Substitutions in a minibinder against a clostridial PRD domain-containing protein

Target, a PRD domain-containing protein from Clostridia: MDSEILERLEILHTSGQISEQDKDRTIKAINYLENKLKIKVEKEMGGMFATHLAKALSRIACNEAIEESSEEAEVAVREHPEILREAEILFEDTLGIKDVPKGEINFIAMYMNLLLNS

Starting minibinder, 92 residues: MKERLEKLIKEAIEKNPGNDPDSDLIDILRSLKDLYVILSSPNSSFSPLQRFLAVSPVREQIKVDPFPKEIKKKARKLLREVIREAREKRRQ

Here is the predicted structure of the unmutated complex.
Amino acid sequence: MDSEILERLEILHTSGQISEQDKDRTIKAINYLENKLKIKVEKEMGGMFATHLAKALSRIACNEAIEESSEEAEVAVREHPEILREAEILFEDTLGIKDVPKGEINFIAMYMNLLLNS
Amino acid sequence: MKERLEKLIKEAIEKNPGNDPDSDLIDILRSLKDLYVILSSPNSSFSPLQRFLAVSPVREQIKVDPFPKEIKKKARKLLREVIREAREKRRQ
Repeated sequence: MDSEILERLEILHTSGQISEQDKDRTIKAINYLENKLKIKVEKEMGGMFATHLAKALSRIACNEAIEESSEEAEVAVREHPEILREAEILFEDTLGIKDVPKGEINFIAMYMNLLLNS
Repeated sequence: MKERLEKLIKEAIEKNPGNDPDSDLIDILRSLKDLYVILSSPNSSFSPLQRFLAVSPVREQIKVDPFPKEIKKKARKLLREVIREAREKRRQ
């Protein structure tokens, strides 16, 4: 994992935006994606993904999850059901989080689409 | 533009050492810096598809994050500047 991504997560944690658990789960997610999908997560796209996943985890932990998906997010992921499925797997299987609202899943899938369509 | 955003990020971090309402500003500024790098870089670094796909997530972030309305207006203006300046950089 790129060291700048780790530095971003540390800043989010020390600024109080995310918990240590949110940080550790985000690191686990990025390592999972790199190993499973045989990709190298670059610092720019990886930084955007890491930031948004960590903040999504914080919202979920605080019962502040984004419930409904925007039309823009739905359109962005509609033609990529494999990416939507990977986002679902990431939350449920890799991170062990059930019942994640569609708004959060689609939001993360937009960033996964960016990472995976290189 | 990248150096401007890095300075703004550093200043925002220094002003916000704890948990407060300005912490989401740091996130937006970092996303805008990443977007600038993606949009201004050559095709050997990022594909045209990646550049096309990168704008929508940042625009959505500005929409959904819990910002005061004035901060959202500034973020949208800065997004337009980032896109414009990145296009100019690529033409050089």

The target site is mostly helical. It offers nonpolar and aromatic side chains (Ile11, Leu12, Met45, Met48, Phe107, Met110, Tyr111, Leu114) alongside polar and charged ones (Arg8, Ser15, Gln17, Glu44, Lys55, Glu72). Every structure and binding outcome here comes from computation, not measurement. Each variant is made from the running best, initially the starting design, which the model cannot place reliably on the target.

Variant 1 changes binder Ser56 to Lys in helix 3, where the serine has no assignable contacts. The predicted effect on affinity is detrimental. The long, positive side chain brings no settled binding mode, so the cause stays open.

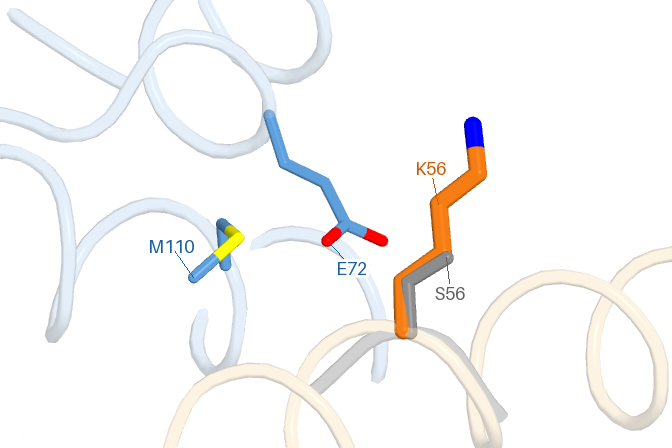
Ser56 to Lys, with the old side chain in gray, the new one in orange, and target Glu72 and Met110 in blue. The close-ups each come from a single predicted structure, whose polar contacts are dashed; some don't hold up in repeat predictions, and the text doesn't count them.

Variant 2 combines Lys33 to Tyr in binder helix 2 with Glu60 to Tyr in helix 3, trading charges for aromatic rings. Benchmarked against the running best, it ranks lower for predicted binding. Its placement is uncertain, and neither tyrosine can be singled out.

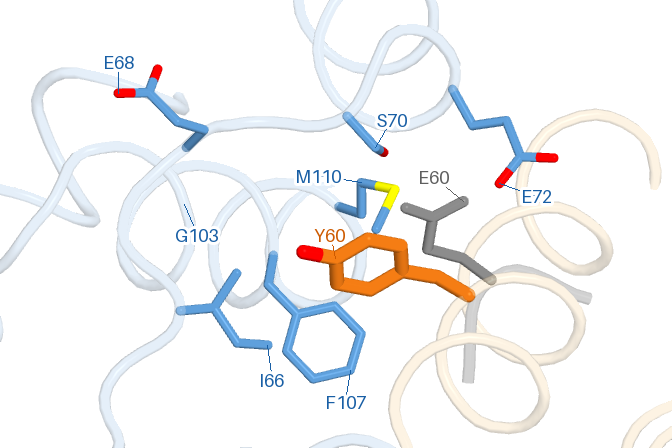
Glu60 to Tyr, with target residues including Ser70, Glu72 and Phe107.

Variant 3 changes binder Lys33 to Arg, keeping the charge, and Pro57 to Ile, removing a proline from helix 3. It is expected to bind about as strongly as the running best. The model still finds no dependable orientation, and neither substitution is kept.

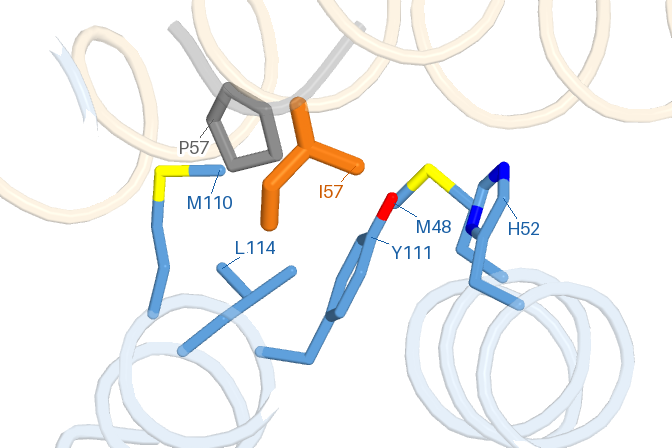
Pro57 to Ile, with target residues including Met110, Tyr111 and Leu114.

Variant 4 pairs Ser45 to Gly in a binder loop with Glu60 to Lys. Per the model, binding moves downward. Glycine adds flexibility and lysine reverses a charge, but without a trustworthy complex neither can be tied to the result.

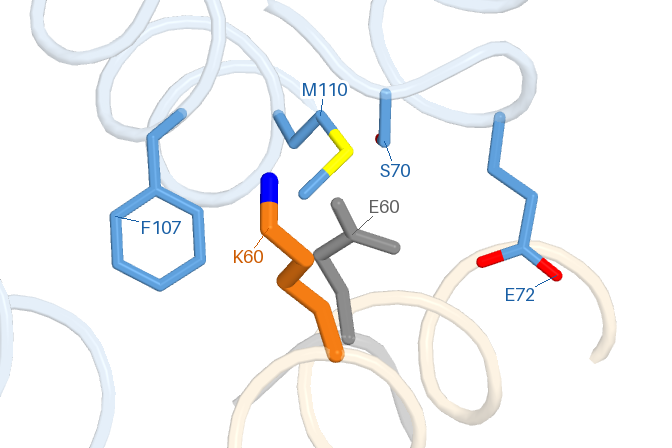
Glu60 to Lys, with target Ser70, Glu72, Phe107 and Met110.

Variant 5 changes binder Gly18 to Arg, in the loop after helix 1, and Pro57 to Ser. The computed effect on affinity is detrimental. Both positions become more polar, and there are no reliable contacts to interpret.

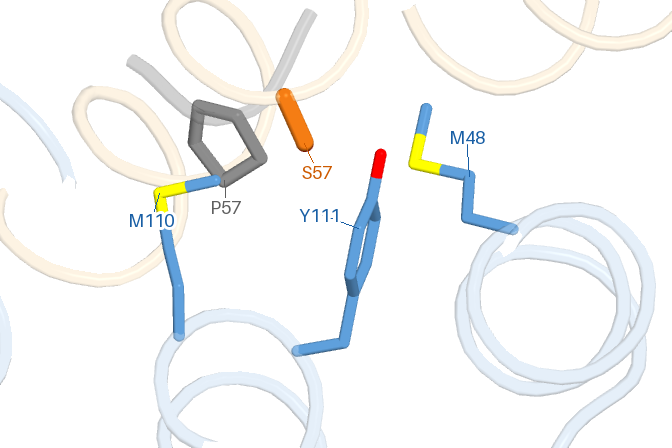
Pro57 to Ser, with target Met48, Met110 and Tyr111.

Variant 6 makes the binder more positive through Gly18 to Lys and Glu60 to Gln. Against the running best, it ranks lower for modelled binding. How it sits on the target remains unresolved.

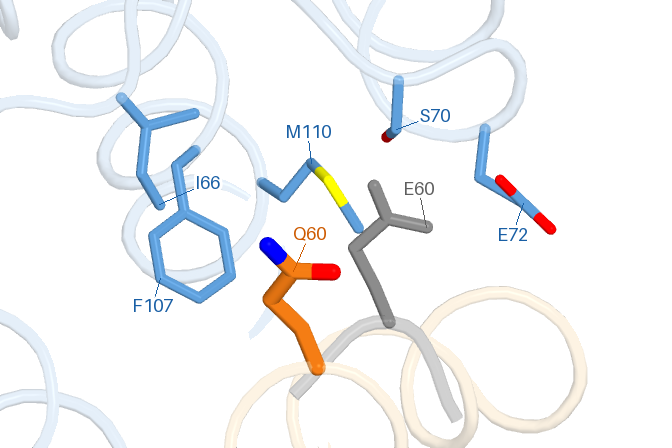
Glu60 to Gln, with target residues including Ile66, Ser70 and Phe107.

Variant 7 introduces small hydroxyl side chains, with Asp27 to Ser in binder helix 2 and Val64 to Thr in helix 3. It is predicted to bind less strongly than the running best. No defined interface emerges to explain why.

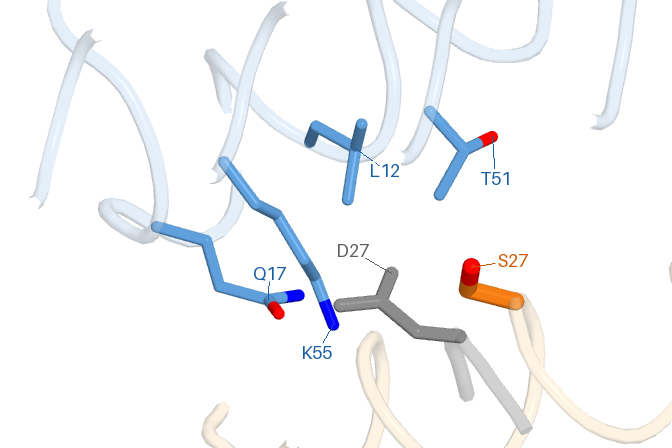
Asp27 to Ser, with target Leu12, Gln17, Thr51 and Lys55.

Variant 8 changes Ile38 to His in binder helix 2, together with Pro57 to Phe. Modelled binding moves downward. The geometry is too uncertain to say whether either ring fits poorly.

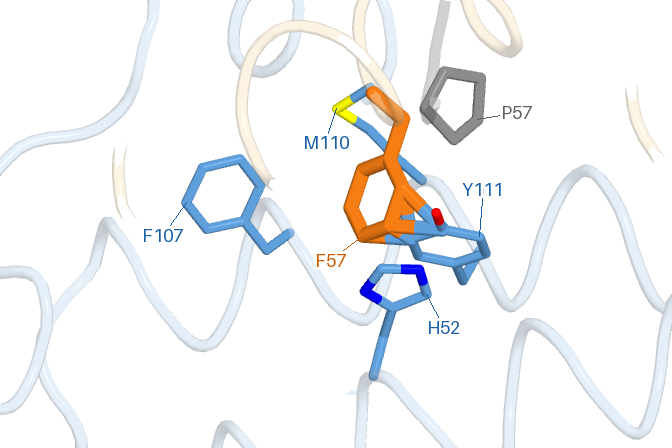
Pro57 to Phe, with target His52, Phe107, Met110 and Tyr111.

Variant 9 changes binder Phe46 to Leu, in the loop between helices 2 and 3. The expected effect on affinity is detrimental. This hints that the aromatic ring is useful, although no partner can be assigned to either residue. The starting design remains the running best.

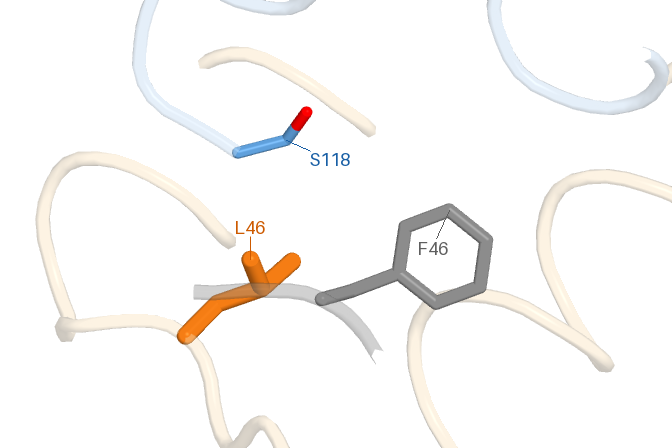
Phe46 to Leu, with target Ser118 and the old binder superimposed on the new pose.

Variant 10 changes Arg30 to Phe in binder helix 2, where the arginine has no established partner. Benchmarked against the running best, it ranks far higher for predicted binding. The binder now takes a defined position, with Phe30 against target Arg8 and Ile11. The ring probably covers the isoleucine and the arginine's hydrocarbon stem, while the substitution also removes a charge that Arg8 would repel. Phe30 is carried forward.

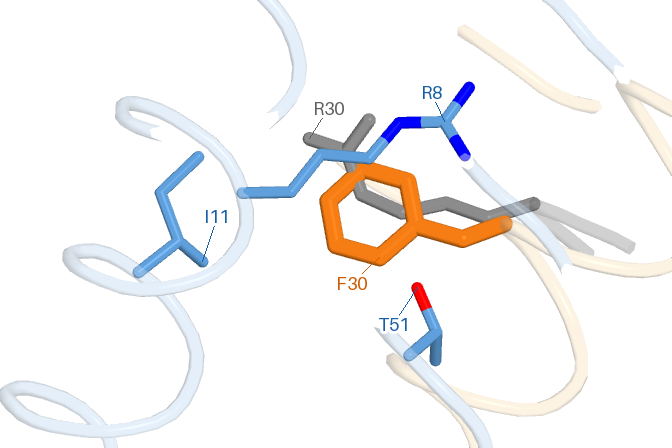
Arg30 to Phe, with target Arg8, Ile11 and Thr51.

Variant 11 changes binder Asp27 to Lys, where the aspartate rests against target Lys55. It is expected to bind less strongly than the running best. The new lysine still meets Lys55, so replacing opposite charges with like charges is the likely cost. Asp27 stays.

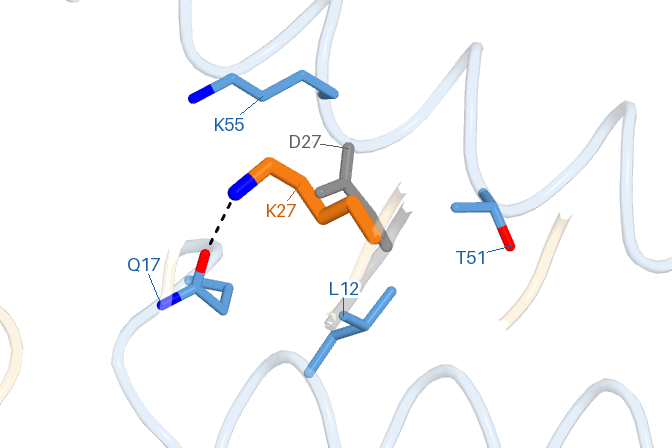
Asp27 to Lys, with target Leu12, Gln17, Thr51 and Lys55.

Variant 12 combines Ser23 to Tyr and Phe30 to Glu in binder helix 2. The serine's backbone hydrogen-bonds to target Gln17, and the phenylalanine covers target Arg8 and Ile11. Per the model, binding moves sharply downward. Tyr23 lies against target Ser15 and Gln17, while Glu30 only grazes Arg8. Binder Ile13 loses target Ile11, and binder Asp34 loses its hydrogen bond to the backbone of target Met48. A new salt bridge from binder Asp27 to target Lys55 does not compensate. Uncovering Ile11 is a plausible cause, though the tyrosine may share the blame.

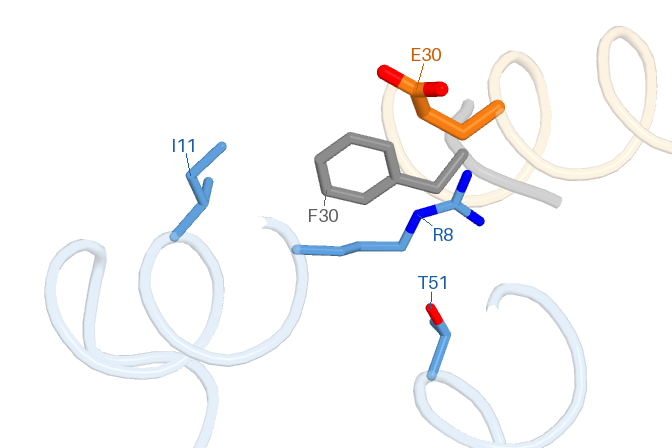
Phe30 to Glu, with target Arg8, Ile11 and Thr51.

Variant 13 changes binder Pro57 to Leu. The proline touches target Met110 and Tyr111, and its backbone hydrogen-bonds to that tyrosine. The predicted effect on affinity is beneficial. Leucine lacks the hydrogen bond but keeps both neighbors and reaches target Phe107 and Leu114. Binder Ile26, Gln50 and Leu53 gain contact with target Gln17, Asn117 and Leu114, respectively. Target Glu72 loses a hydrogen bond from binder Ser56, but is also relieved of the nearby negative charge of binder Glu60. Fuller coverage of the hydrophobic patch, perhaps with a more regular helix, likely explains the gain. Leu57 is carried forward.

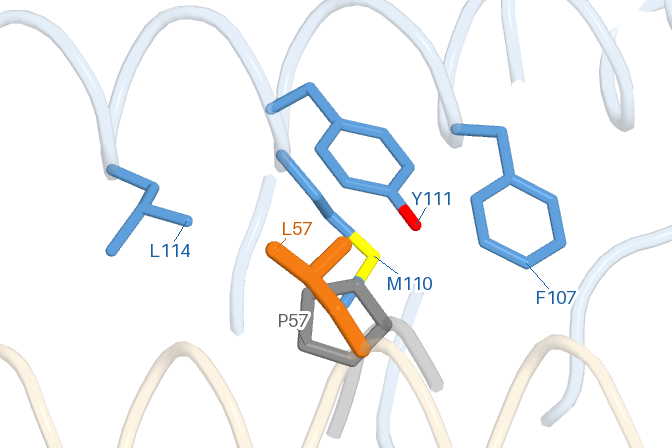
Pro57 to Leu, with target Phe107, Met110, Tyr111 and Leu114.

Variant 14 changes binder Glu60 to Lys on its own. The glutamate hydrogen-bonds to the backbone and side chain of target Ser70 and touches Ala73 and Phe107. Against the running best, the variant ranks lower for computed binding. Lysine retains only Phe107, probably because its amine cannot accept hydrogen bonds as the carboxylate does. Earlier replacements of Glu60 also fare worse, though each comes with another substitution.

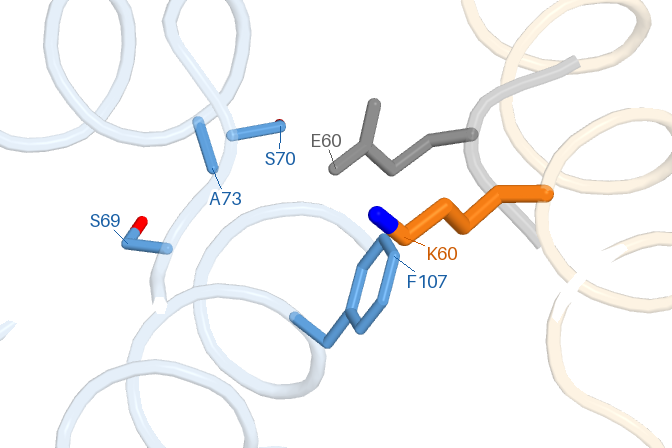
Glu60 to Lys, with target Ser69, Ser70, Ala73 and Phe107.

Variant 15 changes Asp34 to Tyr in binder helix 2. The aspartate forms a salt bridge with target Arg8, touches Glu44 and Met48, and hydrogen-bonds to the Met48 backbone. The variant is predicted to bind far less strongly than the running best. Tyrosine lies against target Glu44, Gly47 and Met48 but makes neither polar interaction. The binder shifts, and its Ile26, Phe30 and Ile38 lose target Gln17, Leu12 and Glu44, respectively. New salt bridges, from binder Asp27 to target Lys55 and binder Lys33 to target Glu4, do not make up for this. The small carboxylate appears to anchor helix 2 in a way the bulky ring cannot.

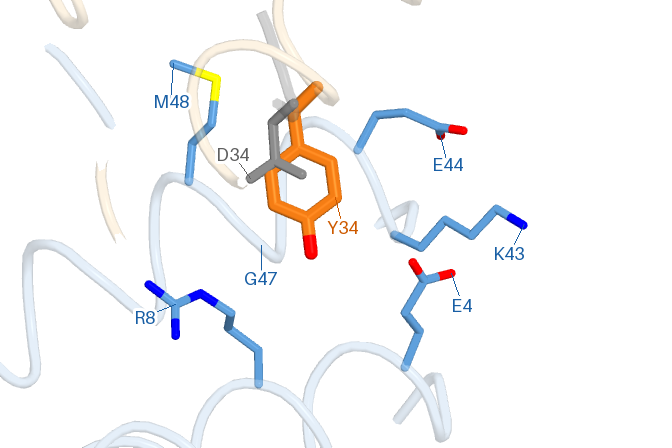
Asp34 to Tyr, with target residues including Arg8, Glu44, Gly47 and Met48.

Variant 16 changes binder Leu57 to Ile, where leucine spans target Phe107, Met110, Tyr111 and Leu114. Modelled binding moves neither up nor down to any clear degree. Isoleucine keeps all but Phe107, and binder Gln61 gains a hydrogen bond to Tyr111. Binder Glu60 meets target Glu72 while losing Ala73 and its bond to the Ser70 backbone, so that bond alone seems dispensable. Either branched hydrophobe apparently suits the patch. Isoleucine's lack of benefit in variant 3 may reflect the absence of Phe30 or the accompanying substitution. Leu57 stays.

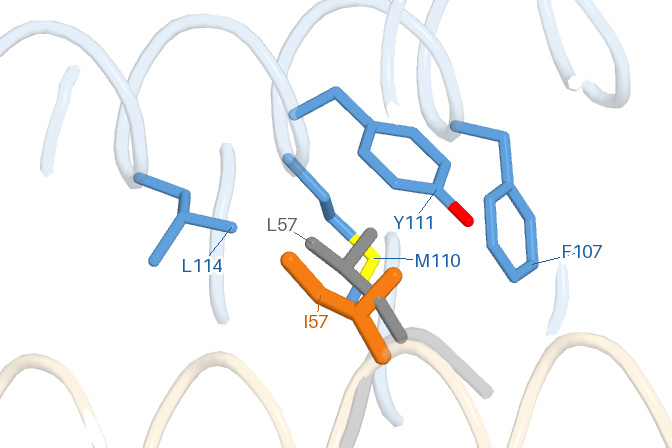
Leu57 to Ile, with target Phe107, Met110, Tyr111 and Leu114.

Variant 17 combines Ile38 to Met in binder helix 2 with Ala54 to Gly in helix 3. The isoleucine contacts target Glu44 and Met45, and the alanine contacts target Met48. Benchmarked against the running best, the variant ranks lower for predicted binding. Met38 keeps the same partners, whereas Gly54 only brushes target Met48 and Leu114. Binder Glu60 also loses its bond to the target Ser70 backbone and approaches the like-charged Glu72. Glycine may cost both packing and helix stability, but its effect is not isolated.

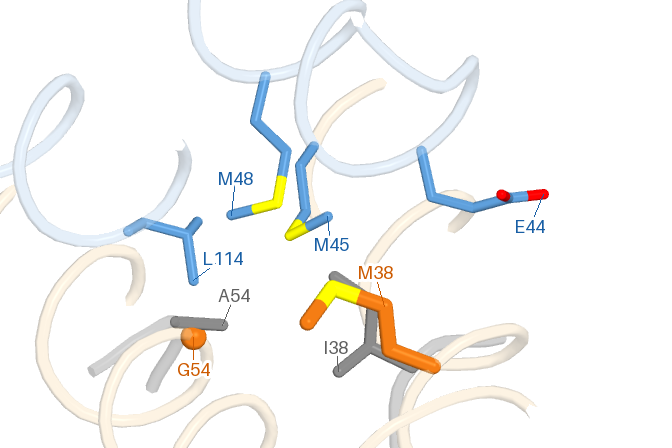
Ile38 to Met and Ala54 to Gly, with target Glu44, Met45, Met48 and Leu114.

Variant 18 combines binder Ser23 to Asn with Ala54 to Ile. The serine's backbone bonds to target Gln17, and the alanine touches target Met48. The variant is expected to bind more strongly than the running best. Asn23 keeps the backbone bond, while Ile54 reaches target Met45, Met48 and Leu114. The binder repositions, bringing its Phe46 onto target Leu114 and Ser118. Binder Gln50 trades target Met45 and a hydrogen bond to the Asn117 backbone for Leu114, and binder Ile26 leaves Gln17. Better filling of the nonpolar surface is a reasonable inference, although credit belongs to the pair. Both substitutions are carried forward.

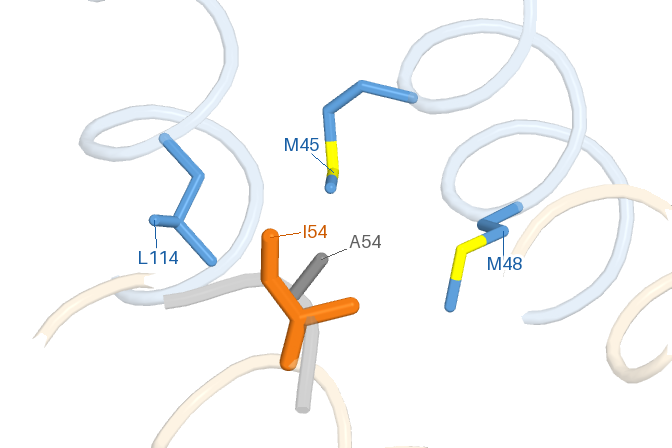
Ala54 to Ile, with target Met45, Met48 and Leu114.

Variant 19 changes Leu29 to Gly in binder helix 2, where the leucine has no persistent contact with the target. Per the model, binding moves sharply downward. Glycine has no such contact either, so the interface does not explain the drop. The leucine may support the binder's own fold, with glycine loosening the helix that presents Phe30 and Asp34. Leu29 stays.

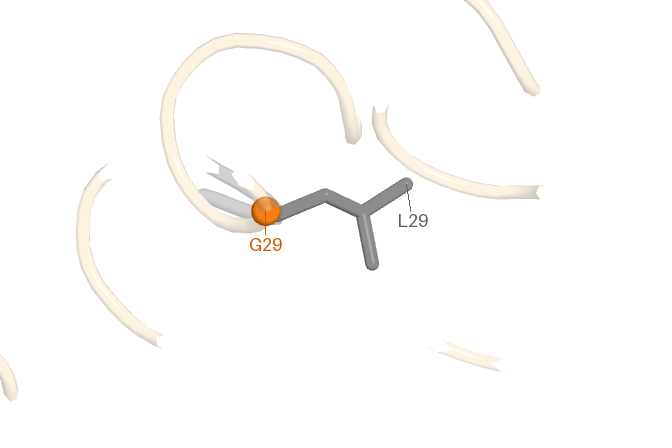
Leu29 to Gly, with no target residue near enough to be drawn.

The overall best is variant 18, carrying Ser23 to Asn, Arg30 to Phe, Ala54 to Ile and Pro57 to Leu. It ranks far above the start for predicted binding, and its interface is modelled with confidence.

Final sequence: MKERLEKLIKEAIEKNPGNDPDNDLIDILFSLKDLYVILSSPNSSFSPLQRFLIVSLVREQIKVDPFPKEIKKKARKLLREVIREAREKRRQ

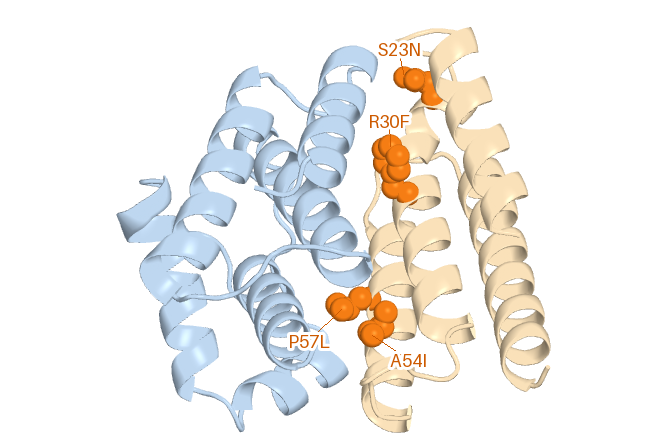
The final complex, with the target in pale blue, the binder in pale orange, and side chains that differ from the start as orange spheres.

The predictions favor a binder that engages this target mainly through helices 2 and 3. On helix 2, they favor a nonpolar ring at position 30, over target Arg8, Ile11 and Leu12, and an aspartate at 34, linking Arg8 and the Met48 backbone. On helix 3, they favor leucine or isoleucine at 57, against the patch around target Met110 and Tyr111. Isoleucine at 54, tested only alongside Asn23, extends the nonpolar contact across target Met45, Met48 and Leu114.

In support, the predictions favor keeping binder Asp27 beside target Lys55, Phe46 in the loop, and Leu29 away from the interface. Binder Glu60 is also preferred to lysine, although it touches only target Phe107 in the final complex. The changes to avoid are positive charge at binder positions 27, 30 or 60, a bulky ring at 34, and glycine at 29. Glutamate at 30 and glycine at 54 also look unfavorable, on the weaker evidence of paired substitutions.